# Replacements in a minibinder against a NIPSNAP domain protein

The starting design is a helical minibinder of 76 residues, modeled against a NIPSNAP domain-containing protein from Actinomycetota.

Starting design: EEDEEDEEDEDLTEEEAYRKYGGFGGLFQYLLNKFIKKNLNPKTGKVSAKAFKKFKKRARKLYKKFRKRLRKYDER

Target: MAKTTEIWICEGVEGTTRRQQMTRLGEWKKQFLAEAGASAVNIWEGGYGEYAGAWIYAVDFDSAEAFGKSQDKFYANSKSFDDAMEVWQKTPMLKFRGGGLLHHTDI

Structure prediction before any mutation:
């Protein structure tokens, strides 16, 4: 199975600062790495072009199976769900623009 | 109306949000953000624990529903 990456494209909530957004993204990163079974989390701020001023948030999993198991675990009645909610219930700093699921190729 | 945040004209169906945000994780975040926007107490900066418990129950039920709509790479 190829590695699988979930991509989220986010914008800052009006009235929030870049620092606030970065702090929240870092908290999400910690959560994904600690409890969601992610093998890596990478975050980019868009430079110029279509994604200028946006955040691109990529969560890597070793396979589609690993991703599916992570999702099943998270939405079960679990500690990881409750811990994530402590972060995500806070006043929003980011709003979602789009996203997708990517499968790595060996091209 | 305005094109501003919170404009209810941008309400997506669950199916539309699922497609736009790349799966159930994105749909969940979309619904959570809407829930917080409508239920956040501006004086405390929090949503009540009771309201949030109801949201968690809804999210789990919805996950079970959408889990059945397997993408090509979604393993059981």
């Amino acid at each position: 199975m190829a590695k699988t990456t979930e991509i989220w494209i986010c914008e800052g909530v009006e009235g929030t600062t870049r620092r606030q957004q970065m702090t929240r993204l870092g908290e999400w990163k910690k959560q994904f790495l600690a409890e969601a079974g992610a093998s890596a989390v990478n975050i980019w701020e868009g430079g110029y072009g279509e994604y200028a001023g946006a955040w691109i948030y990529a969560v890597d999993f070793d396979s589609a199976e690993a991703f599916g198991k992570s999702q099943d675990k998270f939405y079960a009645n679990s500690k990881s769900f409750d811990d994530a909610m402590e972060v995500w219930q806070k006043t929003p700093m980011l709003k979602f623009r789009g996203g997708g699921l990517l499968h790595h190729t060996d091209i | 109306e305005e094109d501003e945040e919170d404009e209810e004209d941008e309400d997506l169906t669950e199916e539309e949000a699922y497609r736009k945000y790349g799966g159930f994780g994105g749909l969940f975040q979309y619904l959570l953000n809407k829930f917080i926007k409508k239920n956040l107490n501006p004086k405390t900066g929090k949503v009540s624990a009771k309201a949030f418990k109801k949201f968690k129950k809804r999210a789990r039920k919805l996950y079970k529903k959408f889990r059945k709509r397997l993408r090509k790479y979604d393993e059981r």

The binder's second helix lies across target Trp8, Tyr75, Phe81, Met85, Trp88 and Phe96. Its third helix forms salt bridges with target Asp72 and Asp82, and its first rests Tyr21 against a target strand. All structures, gains, losses and ties here are computed, not measured.

## Round 1: Gln29 to Phe and Phe52 to Trp

Binder Gln29 touches target Trp8 and Phe96, and binder Phe52 touches target Met85 and Gln89. Consider this pair of replacements, which is predicted to improve binding. The variant becomes the working design.

Phe29 adds target Phe32, Ala84 and Trp88, while Trp52 meets target Phe81 and Met85 and hydrogen-bonds to Asp82. Broader hydrophobic coverage may help, but neither replacement can be credited alone.

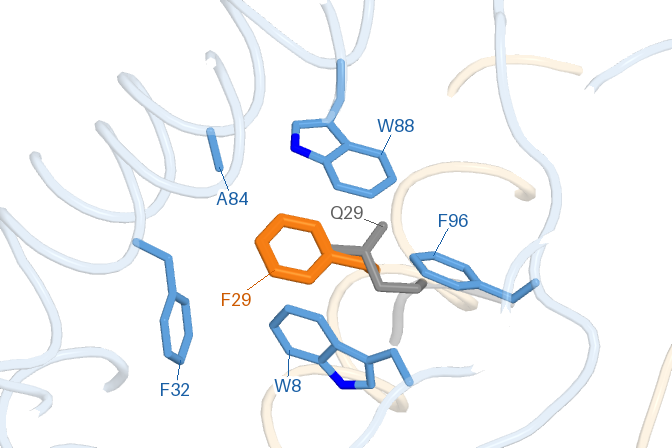
Gln29 (gray) to Phe (orange), with target Trp8, Phe32, Ala84, Trp88 and Phe96 in blue. Throughout, dashed lines are the polar contacts of just the one model drawn; only those that persist from model to model count as bonds in the text.

## Round 2: Asn39 to Tyr

Asn39, in the second helix, has no lasting target contact. The modeled complex suggests that tyrosine leaves binding about the same, and it is not kept. Tyr39 also fails to engage the target, which probably explains the tie.

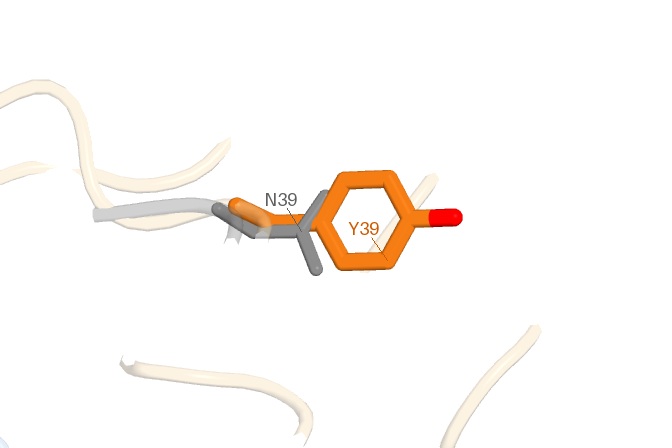
Asn39 to Tyr, with no target residue close enough to draw.

## Round 3: Gly23 to Asp and Arg60 to Thr

Loop residue Gly23 grazes target Glu6 and Gly100. Arg60, in the third helix, hydrogen-bonds to target Ser78 and the Tyr75 backbone and touches Phe81. Once both replacements are in, affinity is expected to be lower.

Asp23 puts negative charge near target Glu6, and Thr60 retains only the backbone bond. Repulsion, lost packing or both could be responsible. Neither replacement stays.

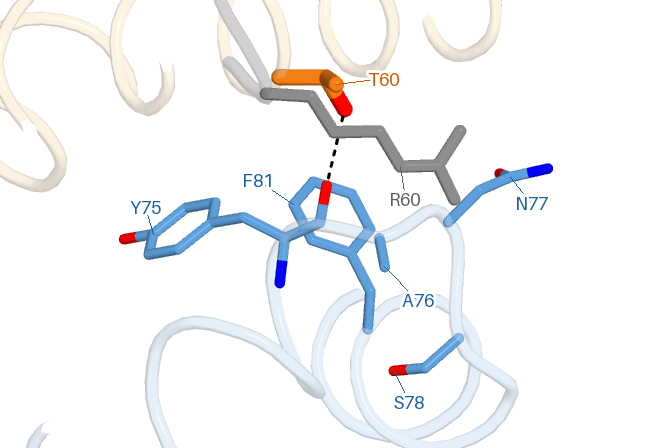
Arg60 to Thr, near target Tyr75, Ser78 and Phe81.

## Round 4: Ile36 to Leu and Tyr63 to Ile

Ile36, in the second helix, touches target Met85, Trp88 and Gln89. Tyr63, in the third, lies against target Gln71, Asp72 and Tyr75, hydrogen-bonding to Asp72. Of the two designs, the better predicted binder is the working design.

Leu36 keeps the same partners, whereas Ile63 keeps only target Tyr75. Losing the tyrosine's hydrogen bonds is the likelier cause, though it is not isolated.

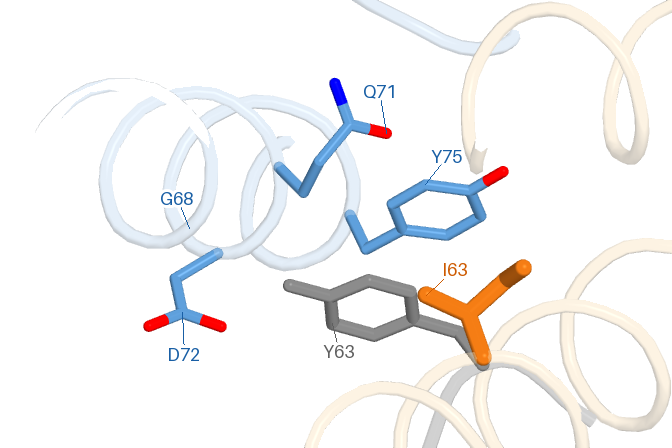
Tyr63 to Ile, near target Gln71, Asp72 and Tyr75.

## Round 5: Gly22 to Leu

Gly22, in the loop before the second helix, brushes target Gly99, Gly100 and Leu101. After the replacement, the design is predicted to bind far more loosely, so glycine stays.

No reliable pose emerges, so contacts cannot explain the loss. The loop may need glycine's small size or backbone freedom.

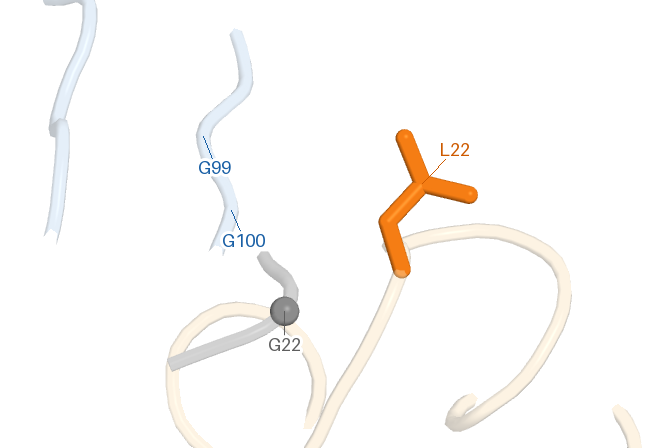
Gly22 to Leu, beside target Gly99 and Gly100.

## Round 6: Trp52 to Phe

Trp52, in the third helix, touches target Phe81 and Met85 and hydrogen-bonds to Asp82. Predicted affinity following this reversal is roughly maintained, and Trp52 stays.

Phe52 contacts the same residues without the hydrogen bond, suggesting that the bond adds little.

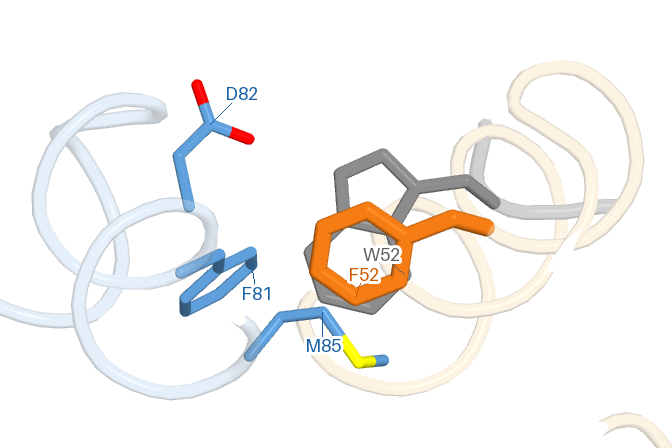
Trp52 to Phe, with target Phe81, Asp82 and Met85.

## Round 7: Lys56 to Trp

Lys56, in the third helix, leans on target Phe81 and forms a salt bridge with Asp82. Consider tryptophan here, which worsens computed binding and is dropped.

Trp56 meets target Ser78 and Phe81, but its ring apparently cannot make up for the lost charge pair.

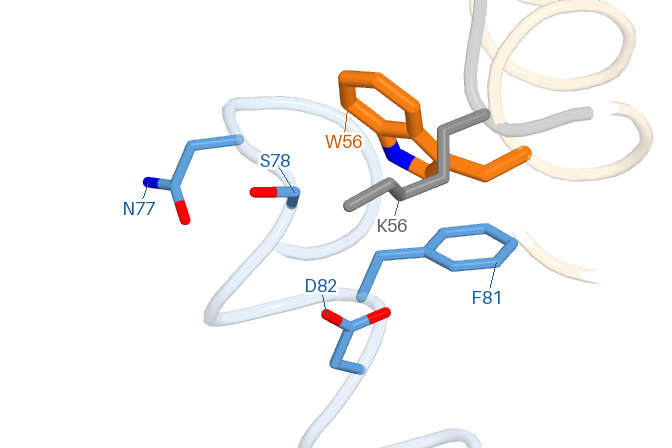
Lys56 to Trp, near target Ser78, Phe81 and Asp82.

## Round 8: Asp74 to Tyr

Binder Asp74, late in the third helix, only skims target Ala64 and Glu65. The modeled complex suggests that tyrosine tightens binding greatly, and it joins the working design.

Tyr74 lies against target Phe67, Gly68 and Gln71, with a backbone hydrogen bond to Glu65. Binder Tyr21 also gains a backbone bond to target Gly99. The ring probably fills space over target Gly68, and removing an acid near Glu65 may help too.

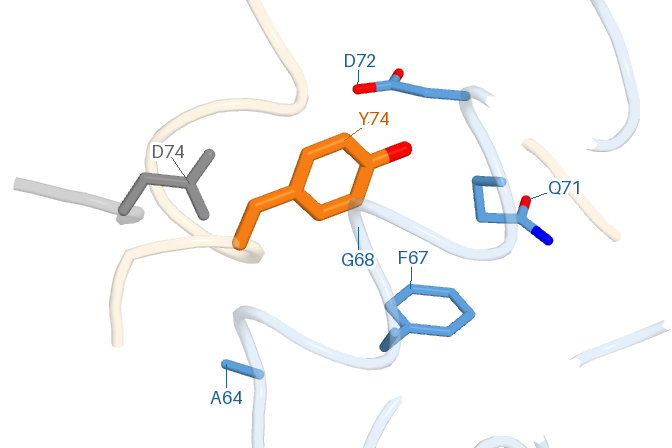
Asp74 to Tyr near target Phe67, Gly68 and Gln71, with the old binder laid onto the new pose.

## Round 9: Tyr21 to Arg

Tyr21 rests on target Phe96 and Arg97, besides its backbone bond to Gly99. Once arginine is in the sequence, predicted affinity is far lower, so tyrosine stays.

Arg21 retains only target Phe96. A flexible cation probably covers this strand poorly, especially beside the target's positive Arg97.

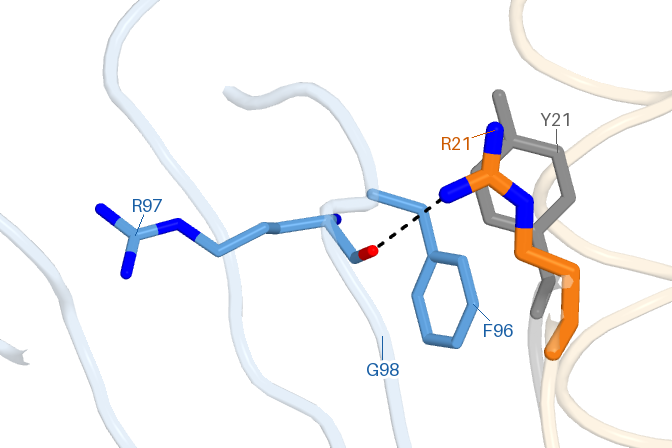
Tyr21 to Arg, with target Phe96, Arg97 and Gly98.

## Round 10: Phe29 to Ala

Phe29, in the second helix, now touches target Trp8, Trp88 and Phe96. Of the working design and this variant, neither is predicted to bind appreciably better, and Phe29 remains.

Ala29 still reaches target Trp8 and Phe96, so the ring appears dispensable in this background.

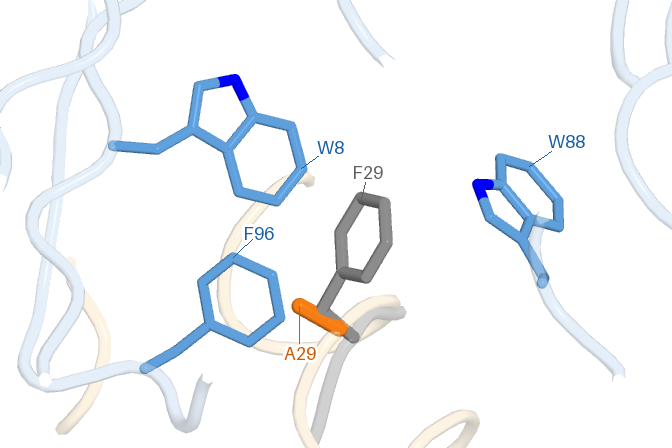
Phe29 to Ala, among target Trp8, Trp88 and Phe96.

## Round 11: Gly26 to Pro

Gly26, early in the second helix, lightly contacts target Trp8 and Phe96. After the replacement, binding is expected to be much looser, and glycine is retained.

Pro26 touches target Phe96, while binder Tyr21 loses target Arg97 and Gly99. Proline's rigid ring may distort the helix start and displace its neighbors.

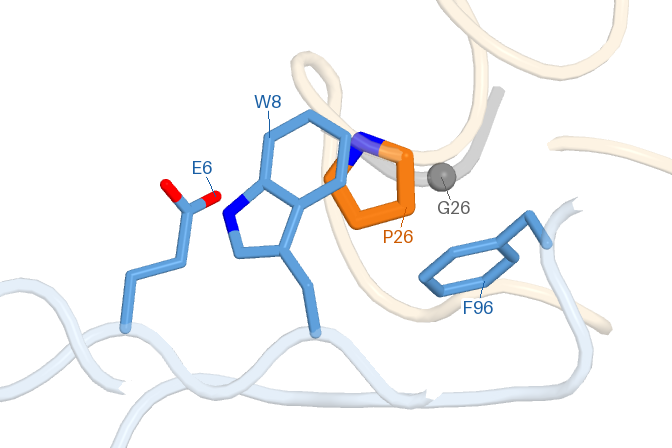
Gly26 to Pro, near target Glu6, Trp8 and Phe96.

## Round 12: Ala51 to Lys and Tyr74 to Leu

Ala51, in the third helix, has no stable target partner, while Tyr74 holds target Glu65, Phe67, Gly68 and Gln71. Computed affinity following these replacements falls sharply, and both are discarded.

Lys51 finds no partner either, and Leu74 touches only target Ala64. This points toward position 74 without isolating it.

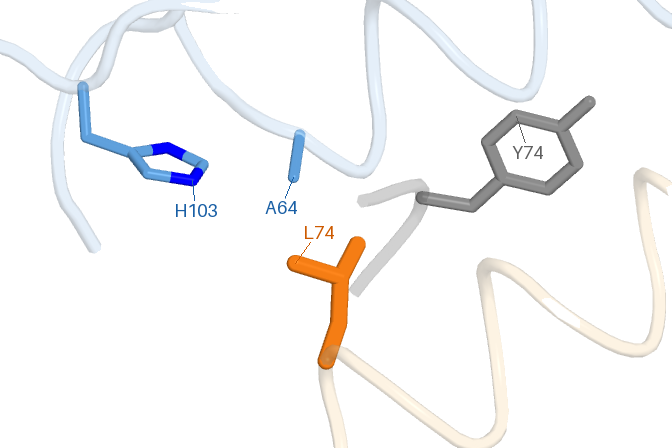
Tyr74 to Leu near target Ala64 and His103, with the old binder laid onto the new pose.

## Round 13: Trp52 to Met and Tyr74 to Leu

Trp52 currently touches target Met85, and Tyr74 covers the patch around target Gly68. Consider this pair, which is predicted to worsen binding greatly and is not kept.

Met52 keeps target Met85 and adds Gln89, but Leu74 again reaches only target Ala64. The missing tyrosine is the common suspect.

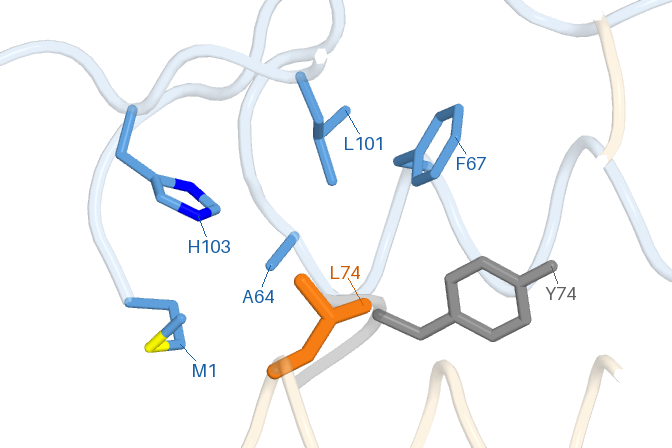
Tyr74 to Leu near target Ala64, Phe67 and His103, with the old binder laid onto the new pose.

## Round 14: Arg67 to Asn

Binder Arg67, in the third helix, forms a salt bridge with target Asp72. The modeled complex suggests that asparagine loosens binding severely, so arginine stays.

Short, neutral Asn67 scarcely reaches target Asp72, and the backbone bonds to target Gly99 and Gln89 disappear. The salt bridge may steady the wider interface.

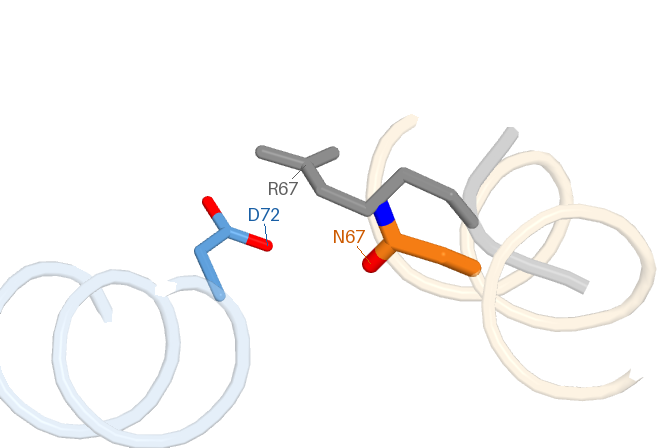
Arg67 to Asn, opposite target Asp72.

## Round 15: Tyr74 to Arg

Tyr74 sits against target Phe67, Gly68 and Gln71. Once arginine takes its place, affinity is expected to be much lower, and the working design stands.

Arg74 touches only target Ala64 and forms no salt bridge with nearby Glu65. Length and positive charge seem poor substitutes for the ring.

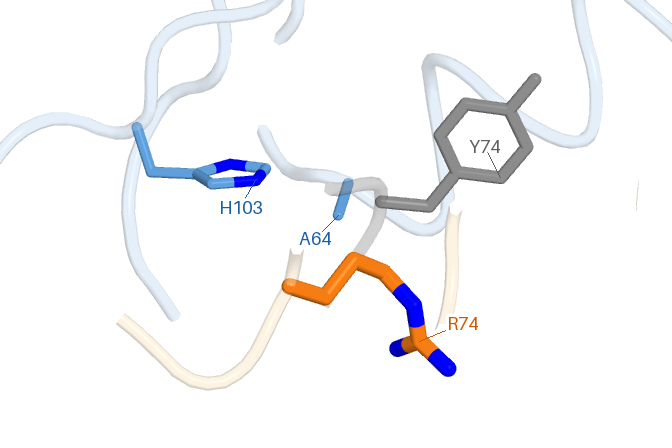
Tyr74 to Arg near target Ala64 and His103, with the old binder laid onto the new pose.

## Round 16: Leu40 to Trp and Tyr74 to Leu

Loop residue Leu40 grazes target Gln89 and Thr91, while Tyr74 covers target Gly68 and its neighbors. Of the two designs, the working design is by far the better predicted binder.

Trp40 hydrogen-bonds to the target's Gln89 backbone and rests on Thr91, while Leu74 meets target Ala64 and Phe67. Any benefit from tryptophan appears outweighed.

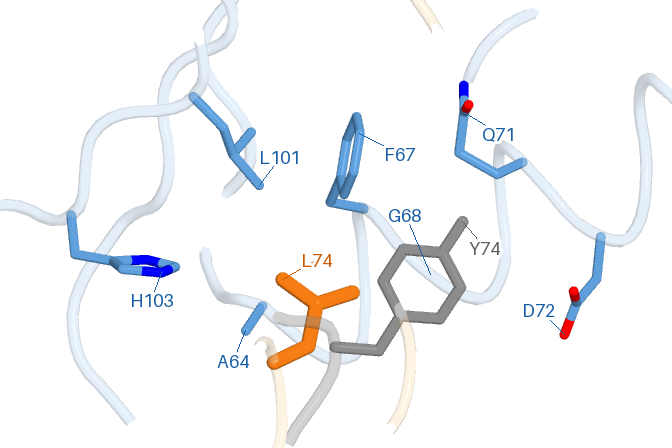
Tyr74 to Leu, near target Ala64, Phe67, Gly68 and Gln71.

## Round 17: Phe24 to Met and Arg76 to His

Phe24, in the second helix, touches target Tyr75, and the binder's terminal Arg76 touches target His103. After both replacements, the design is predicted to bind far more loosely, and neither is kept.

Met24 still meets target Tyr75, but His76 has no lasting contact. Lost aromatic packing, a released tail or both may account for the drop.

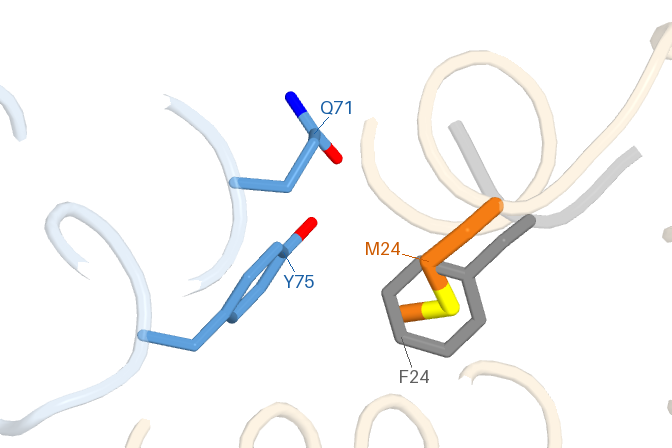
Phe24 to Met, beside target Gln71 and Tyr75.

## Round 18: Tyr74 to Leu

Tyr74, which engages target Glu65, Phe67, Gly68 and Gln71, now changes to leucine alone. Predicted affinity decreases steeply relative to the working design, so tyrosine stays.

Leu74 touches target Ala64 and Phe67, and the backbone bonds to target Glu65 and Gly99 are gone. Hydrophobicity alone seems insufficient. This replacement could explain rounds 12, 13 and 16, leaving the effects of its companions unresolved.

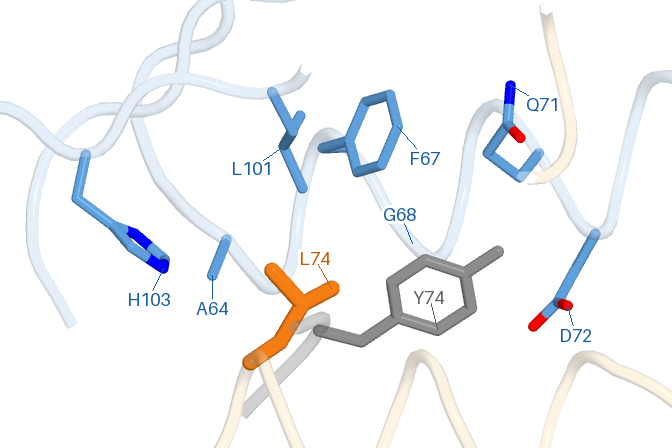
Tyr74 to Leu, with target Ala64, Phe67, Gly68 and Gln71.

## Round 19: Gly25 to Asn

Gly25, early in the second helix, makes slight contact with target Glu6 and Trp8. Consider asparagine here, which improves predicted binding and enters the working design.

Asn25 hydrogen-bonds to target Glu6, Gln71 and Tyr75 and lies against Trp8. Its amide, both donor and acceptor, probably suits this polar pocket well enough to offset losing binder Tyr21's bond to target Gly99.

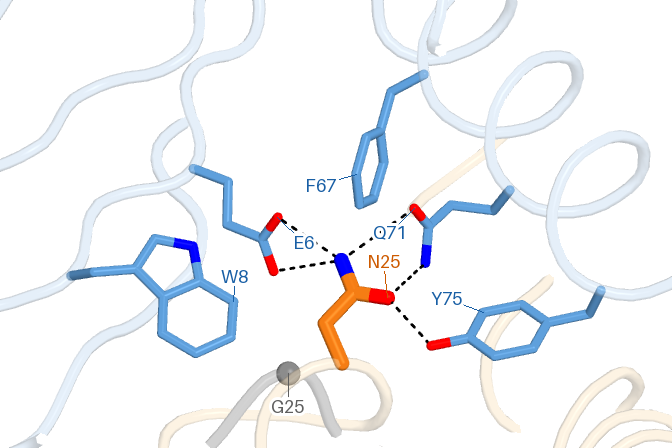
Gly25 to Asn, among target Glu6, Trp8, Gln71 and Tyr75.

## The final design

The best design carries Gly25 to Asn, Gln29 to Phe, Phe52 to Trp and Asp74 to Tyr. It is predicted to bind far better than the start, with a confidently modeled interface.

Final design: EEDEEDEEDEDLTEEEAYRKYGGFNGLFFYLLNKFIKKNLNPKTGKVSAKAWKKFKKRARKLYKKFRKRLRKYYER

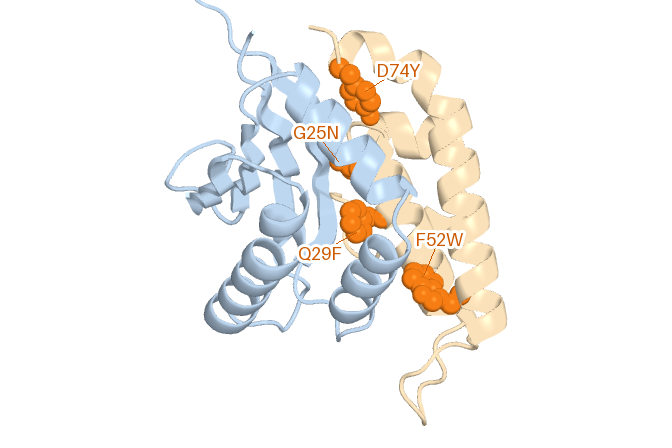
The final complex, with the target pale blue, the binder pale orange and the changed side chains as orange spheres.

## What this target wants from a binder

The predictions favor tyrosine at binder position 74, over target Phe67, Gly68 and Gln71, and asparagine at 25, among target Glu6, Gln71 and Tyr75. They favor positive side chains at binder 56 and 67, facing target Asp82 and Asp72, and tyrosine at binder 21 along the target strand. Binder Phe28, Leu32 and Ile36 cover the hydrophobic center, though none is tested alone. Support for keeping binder Phe24, Arg60, Tyr63 and Arg76 comes only from paired replacements. Binder position 29 tolerates alanine, 39 tyrosine and 52 phenylalanine.

The predictions disfavor aspartate, leucine or arginine at binder 74, arginine at 21, and leucine or proline in place of Gly22 and Gly26, respectively. They also argue against giving up either salt bridge and, less certainly, against placing an acid beside target Glu6.